# Substitutions in a nanobody designed against a DUF4325 protein

The target was a DUF4325 domain-containing protein from Alphaproteobacteria.

Target sequence: MTDINLFELTGDGAVRNLTGHERGVEARVRYDLEKLDEVQEPVRVIVPESVYTLTPSFFQGMFAESVRKLGETFLTHYRFDASALIMRQVQRGISSANMQRGSLLQH

Starting nanobody, numbered sequentially rather than by an antibody scheme: QLQLVESGGGLVQAGGSLRLSCTASGSTFAMGWFRQGPGKEREFVAVIGGSGRSTYYVDSVKGRFTISRDNAKNTLYLQMNSLKSEDTAVYYCAATGSPGRWDRYWGKGTRVTVSS

Co-folded model of the target and the binder:
């Protein structure tokens, strides 16, 4: 099982909030989530207790594409090791990514 | 054990261009460029995902630098245009041999000097 430890984004714990769409994109590229979306083995995402906010914009930058690709299997593939508060923020991010997916025009 | 070899550094006038290359000895995932200017800490410049589709740049180089890769040659590139004196640094290639990890392997660096 591959581990992504988001502590690496906190400057040794100095940053308590993971915010900003561009920071989410940076994390996605640096951890190579495009490749991780394709592997068969589950990926553990460790959100350290020092982080108490994972904003919708950060989640969208890092994970929205993965949510769209994996659909219902997103949380089976990306297994978050995080507080209940962070998990609620993750669920909101999944819902928002799915709403964007469903916004394509149809005629 | 993954090895990284940079090349393409040199002396260039402000406003000029250089293209840096970094060849990896084996399979890689995300790769990136860092630089260390005189008397400064090493700083992030740009990163590219394993497939080459996704990139991210530090604000100071956006629009001037382009990161790319050729996976058939295991080679990473940095095209540097509109160079400024503050771009003077030793440029380091960084990579990992496994996804989800960052900055495991480093090259020895290639020197870029931008004269005014």
């Amino acid at each position: 099982m591959t581990d992504i430890n988001l502590f690496e984004l906190t400057g040794d714990g100095a940053v308590r909030n993971l915010t900003g769409h561009e920071r989410g994109v940076e994390a996605r590229v640096r951890y190579d989530l495009e490749k991780l979306d394709e592997v068969q083995e589950p990926v553990r995402v460790i959100v350290p207790e020092s982080v108490y906010t994972l904003t919708p914009s950060f989640f969208q930058g890092m994970f929205a594409e993965s949510v769209r690709k994996l659909g219902e299997t997103f949380l089976t593939h990306y297994r978050f090791d995080a507080s209940a508060l962070i998990m609620r923020q993750v669920q909101r991010g999944i819902s928002s990514a799915n709403m964007q997916r469903g916004s394509l025009l149809q005629h | 054990q993954l090895q990284l070899v940079e090349s393409g550094g040199g002396l260039v006038q402000a406003g000029g261009s250089l293209r840096l290359s970094c060849t990896a000895s084996g399979s890689t995932f995300a790769m990136g460029w860092f630089r260390q200017g005189p008397g400064k800490e090493r700083e992030f410049v740009a990163v590219i995902g394993g497939s080459g589709r996704s990139t991210y740049y530090v604000d100071s180089v956006k629009g001037r630098f382009t990161i790319s890769r050729d996976n058939a040659k295991n080679t990473l590139y940095l095209q540097m245009n509109s160079l400024k004196s503050e771009d003077t640094a030793v440029y380091y290639c960084a990579a990992t041999g496994s996804p989800g990890r960052w900055d495991r392997y480093w090259g020895k660096g290639t020197r870029v000097t931008v004269s005014s």

Every structure and outcome described here came from a computer prediction, not from a measurement.

1. The first candidate carried S54T, at a binder serine that only grazed the target's V29 and E34. It ranked far lower than the starting design, which remained the incumbent, or best design so far. The nanobody could no longer be placed reliably on the target. Threonine adds just a methyl group, so the site may be sensitive to branching near the backbone, though serine's light contacts did not explain so large an effect.

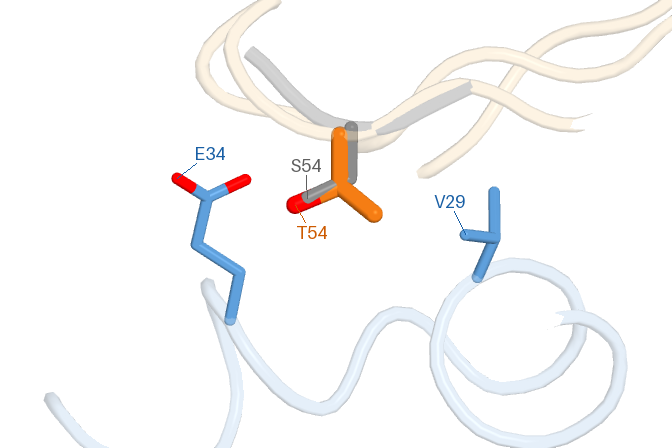
S54T is shown beside target V29 and E34, with the old side chain in gray, the new one in orange and target residues in blue. Dashes in these pictures mark polar contacts in a single prediction; the description keeps to bonds found in a majority of the models.

2. S51Y replaced a binder serine that hydrogen-bonded to target E34. The candidate came out far behind in the prediction, with no dependable binding geometry. Tyrosine keeps a hydroxyl but holds it at the far end of a rigid ring, probably too far from the backbone to make the same bond.

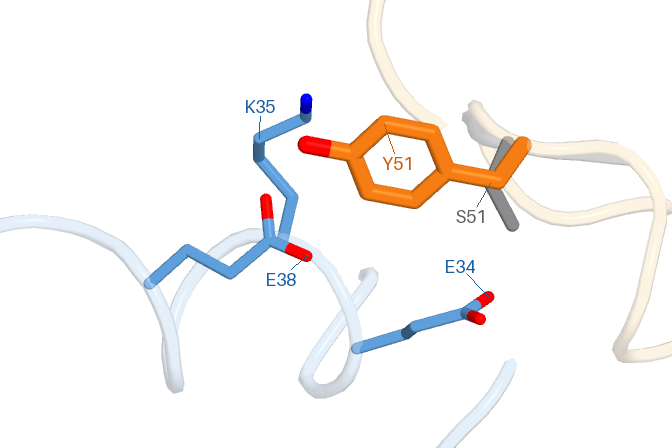
S51Y is overlaid on the incumbent's pose, near target E34, K35 and E38.

3. G50R put arginine in place of a binder glycine whose backbone hydrogen-bonded to target D32. It underperformed badly in silico, and the arrangement of the complex became uncertain. Although arginine can pair with aspartate, a side chain this long may not have fitted where the binder's backbone approached so closely.

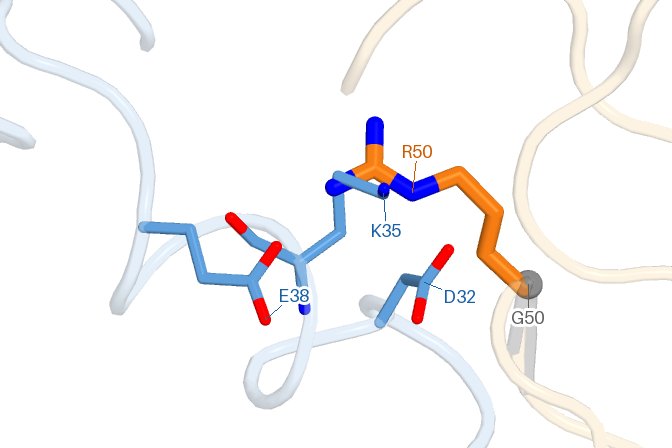
G50R is overlaid on the incumbent's pose, near target D32, K35 and E38.

4. Binder R53 lay against target E34 and formed a salt bridge with it, and R53S shortened that side chain to serine. The substitution was predicted to impair binding severely. No trustworthy pose emerged, plausibly because serine has neither the reach nor the positive charge that arginine offered the glutamate.

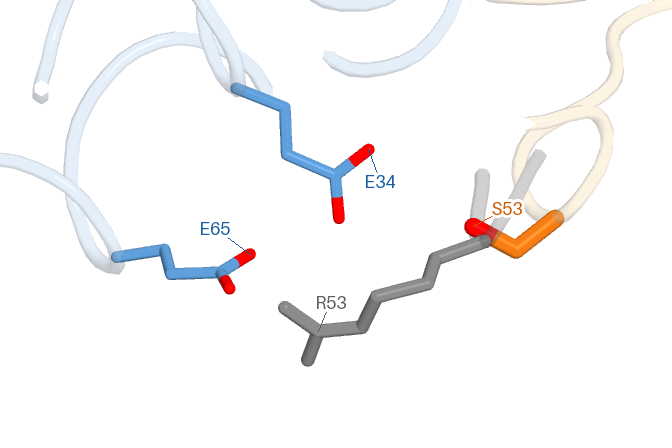
R53S is shown with target E34 and E65.

5. G49D introduced an acid at a binder glycine that lightly brushed target V29 and D32. This candidate ranked far below the incumbent and found no settled position on the target. Aspartate may have crowded the interface, and its negative charge would be an awkward neighbor for target D32.

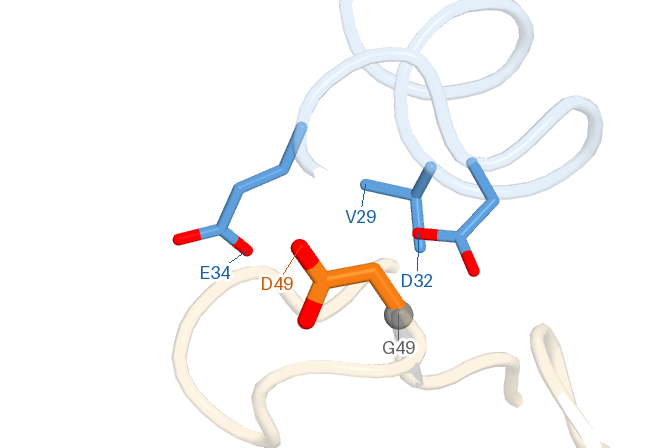
G49D is overlaid on the incumbent's pose, near target V29, D32 and E34.

6. S54R returned to the binder serine at the margin of target V29 and E34, this time with a long, positive side chain. The prediction put it far behind, with no contacts that could be trusted. Since threonine had also fared poorly, limited room was a likelier explanation than charge.

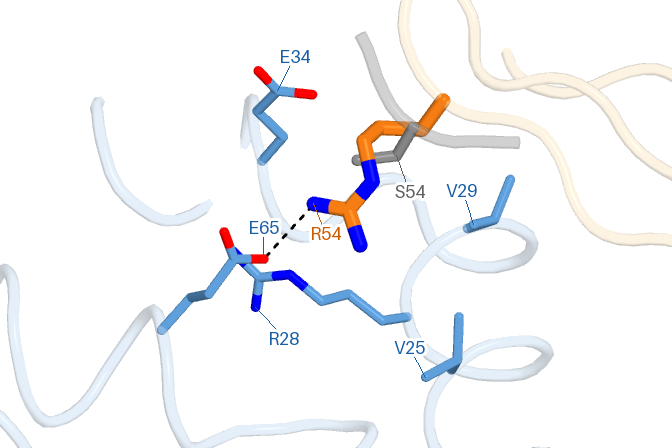
S54R is shown with target V25, R28, V29, E34 and E65.

7. G100W placed tryptophan at a binder glycine that made a backbone-to-backbone hydrogen bond with target Y31. Predicted binding was greatly impaired, and the nanobody's placement became unreliable. Such a bond requires the two main chains to come close, an approach that a bulky indole ring could have obstructed.

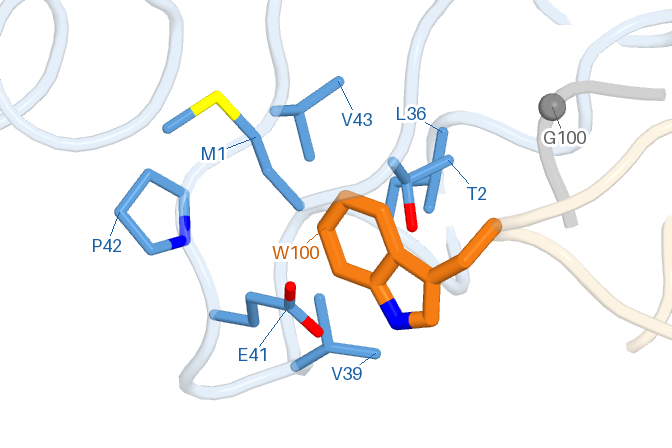
G100W is overlaid on the incumbent's pose, among target residues including M1, T2, L36 and V39.

8. W102R exchanged a binder tryptophan that rested on target R30 for arginine. The candidate underperformed by a wide margin in silico and yielded no convincing complex. An aromatic face is a good partner for an arginine side chain, so the substitution probably traded favorable packing for repulsion between two positive charges.

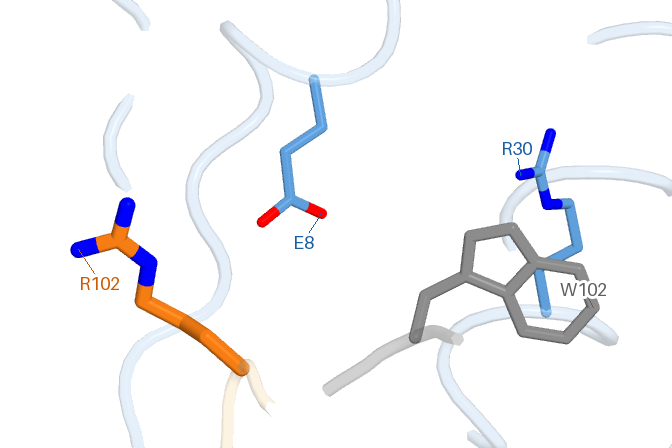
W102R is overlaid on the incumbent's pose, near target E8 and R30.

9. R104Y changed a binder arginine that had no consistent contact with the target. It came out ahead in the prediction and became the incumbent, so later candidates were built on it. The new tyrosine lay against target R30 and hydrogen-bonded to it. Elsewhere, binder W102 gained packing with target E8 and L9, and binder Y56 with target V25, while binder D103 lost its salt bridge to R30. Replacing a positive charge near R30 with an aromatic partner, together with the wider packing, apparently outweighed that loss.

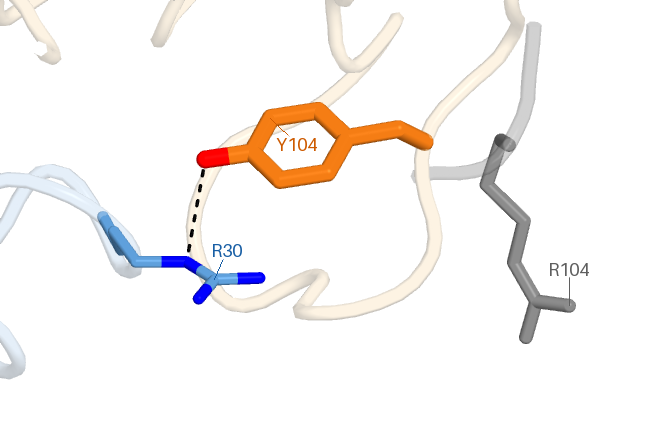
R104Y is shown with target R30.

10. R53L substituted leucine for the binder arginine that both touched target E34 and paired with its charge. It ranked far lower than the new incumbent. Leucine still leaned on E34, but the salt bridge was gone. Binder W102 also gained a backbone hydrogen bond to target R30, while binder V47 lost its contact with that residue. Read alongside R53S, this suggested that position 53 needed the charge pair and that packing alone was insufficient.

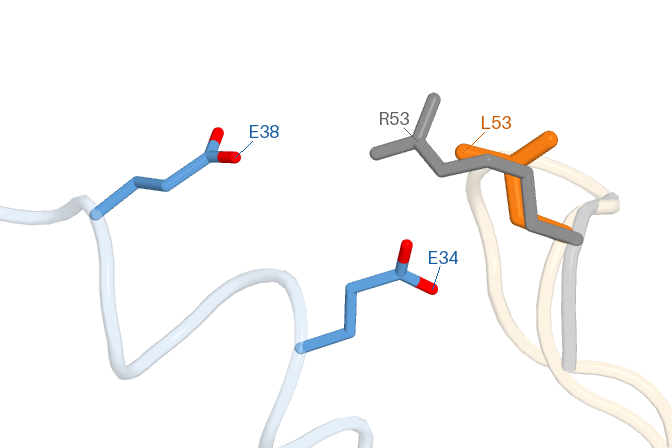
R53L is shown with target E34 and E38.

11. G100L gave an aliphatic side chain to the binder glycine whose main chain bonded to that of target Y31. The candidate fell far behind in the prediction, without a well-defined pose. Leucine and tryptophan had now given the same result, suggesting either little space for a side chain or a backbone shape that favored glycine.

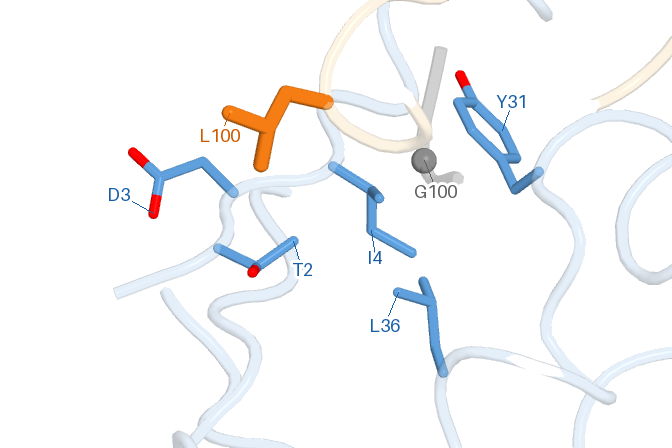
G100L is shown with target T2, D3, I4, Y31 and L36.

12. V47I added one carbon to a binder valine nestled against target V29 and R30. It underperformed heavily in silico, leaving the binding mode unresolved. Valine may already have filled the available space, and in a snug contact even a conservative substitution can push two surfaces apart.

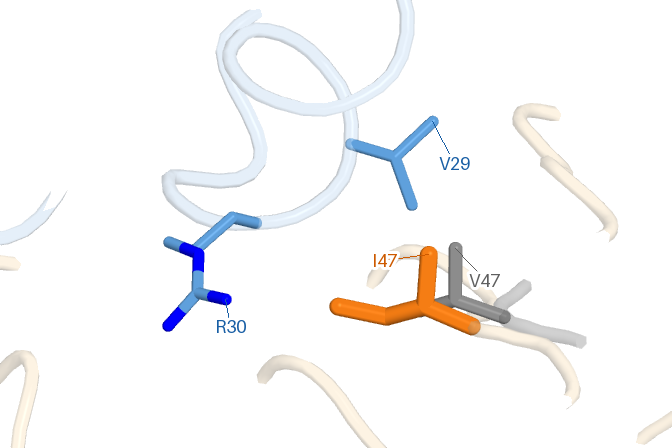
V47I is shown with target V29 and R30.

13. P99G removed the ring of a binder proline that sat against target K35 and L36. This was predicted to impair binding sharply, and no reliable interface remained. Proline supplies a nonpolar surface and restricts backbone motion, so glycine probably gave up the contact while also loosening the loop.

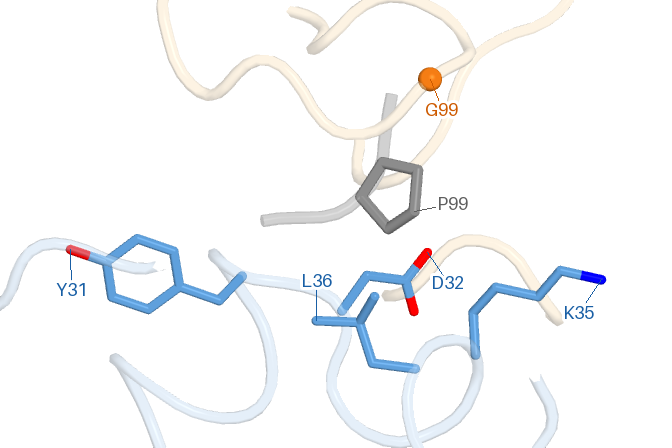
P99G is overlaid on the incumbent's pose, near target Y31, D32, K35 and L36.

14. Y104D put aspartate in place of the binder tyrosine that packed against and hydrogen-bonded to target R30. The candidate ranked far lower and could not be positioned with confidence. A salt bridge was chemically possible, but aspartate is short and lacks a broad face. Tyrosine's reach and surface seemed to matter more here than an opposite charge.

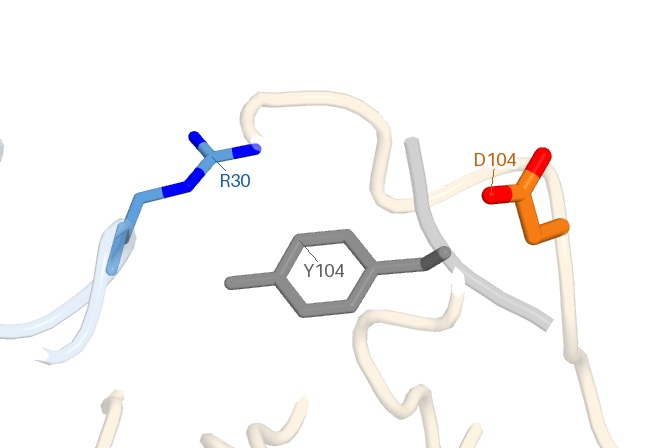
Y104D is overlaid on the incumbent's pose, near target R30.

15. G49Y brought an uncharged aromatic ring to the binder glycine that skimmed target V29 and D32. It came out far behind in the prediction, with its orientation on the target in doubt. Because both aspartate and tyrosine had fared badly, the simplest inference was that this position had little room for a side chain, whatever its charge.

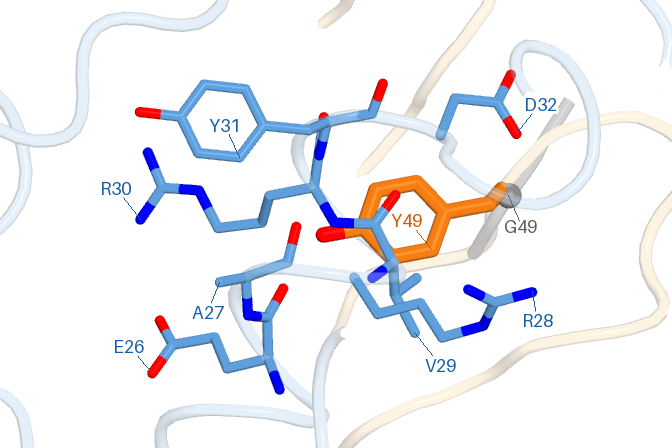
G49Y is overlaid on the incumbent's pose, beside target residues E26 through D32.

16. Y56R replaced a binder tyrosine that lay across target E22, V25 and E26. It outperformed the incumbent in silico and took its place, carrying R104Y forward as well. Arginine kept the packing with E22 and E26, though not V25, and added both a salt bridge to E22 and a hydrogen bond to that residue's backbone. At target R30, binder W102 gained a backbone hydrogen bond, while binder V47 lost its packing and binder Y104 its hydrogen bond. The gain probably came from matching a long, positive side chain to an acidic stretch of helix.

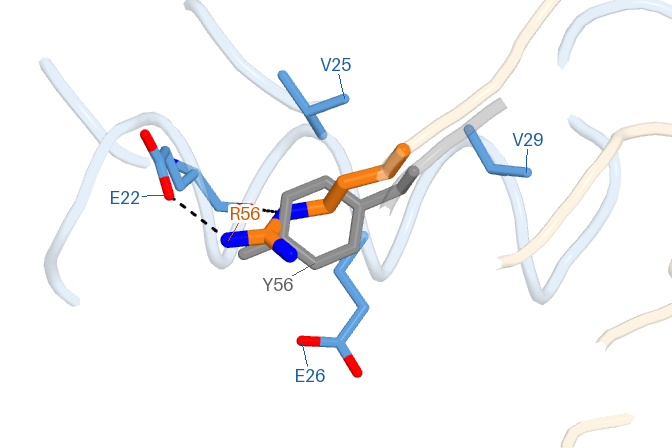
Y56R is shown with target E22, V25, E26 and V29.

17. G50S added a small polar side chain to a binder glycine that, in this incumbent, made only glancing contact with target D32. The two designs ranked about level, and the substitution was not kept. Serine hydrogen-bonded to D32 through both its backbone and its side chain. The position seemed to have room for serine, if not arginine, but the new bonds may have done little more than replace bonds to water.

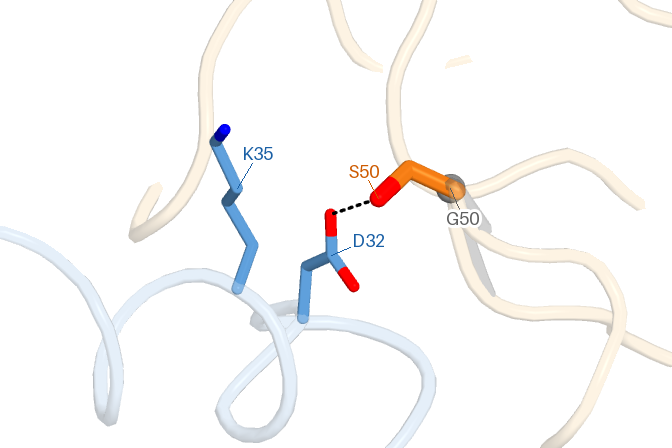
G50S is shown with target D32 and K35.

18. I48F enlarged a binder isoleucine that scarcely reached target V29. The candidate ranked far below the incumbent and produced no credible pose. So slight a contact did not account for the result, although the ring may have disturbed the nanobody's own packing and shifted its neighbors V47 and G49.

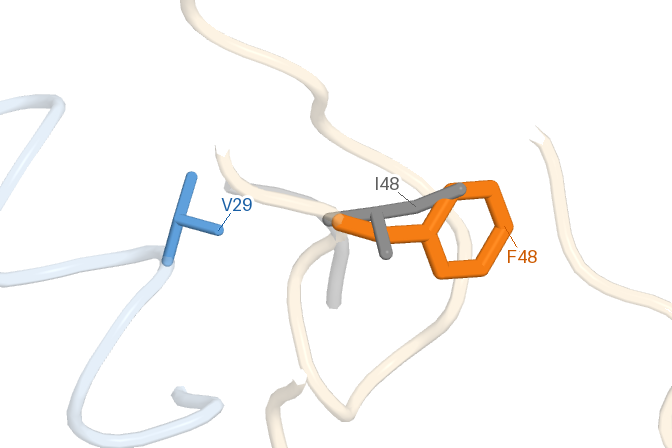
I48F is overlaid on the incumbent's pose, near target V29.

The best design overall was Y56R/R104Y, which ranked far higher than the starting nanobody and had a confidently predicted interface.

Final sequence: QLQLVESGGGLVQAGGSLRLSCTASGSTFAMGWFRQGPGKEREFVAVIGGSGRSTRYVDSVKGRFTISRDNAKNTLYLQMNSLKSEDTAVYYCAATGSPGRWDYYWGKGTRVTVSS

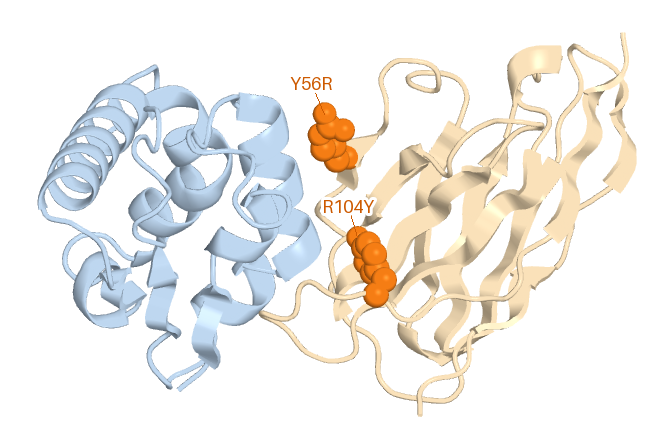
The whole final complex is shown with the target in pale blue, the binder in pale orange and the Y56R/R104Y side chains as orange spheres.

Against this largely helical site, the predictions favored long, positive side chains facing the target's glutamates. Binder R56 and K62 formed salt bridges with target E22, although binder D59 left a negative charge close to that same glutamate, and neither position 59 nor 62 was varied. Target E34 was best served by arginine at binder position 53 and a short hydrogen-bonding serine at 51. Around target R30, the preference was for aromatic rings, with binder Y104 lying against it and binder W102 spanning target E8, L9, A27, R30 and Y31.

Elsewhere, the predictions favored compact binder residues: valine at 47 against target V29, proline at 99 against target K35 and L36, and glycine at 100 for the backbone bond to target Y31. Binder position 50 accepted glycine or serine. The substitutions to avoid, on this computed evidence, were those that removed the charge at 53, the proline at 99 or the aromatic rings at 102 and 104, put a long side chain at 50, or added bulk at 47, 48, 49, 51, 54 or 100, even where the original residue made little contact with the target.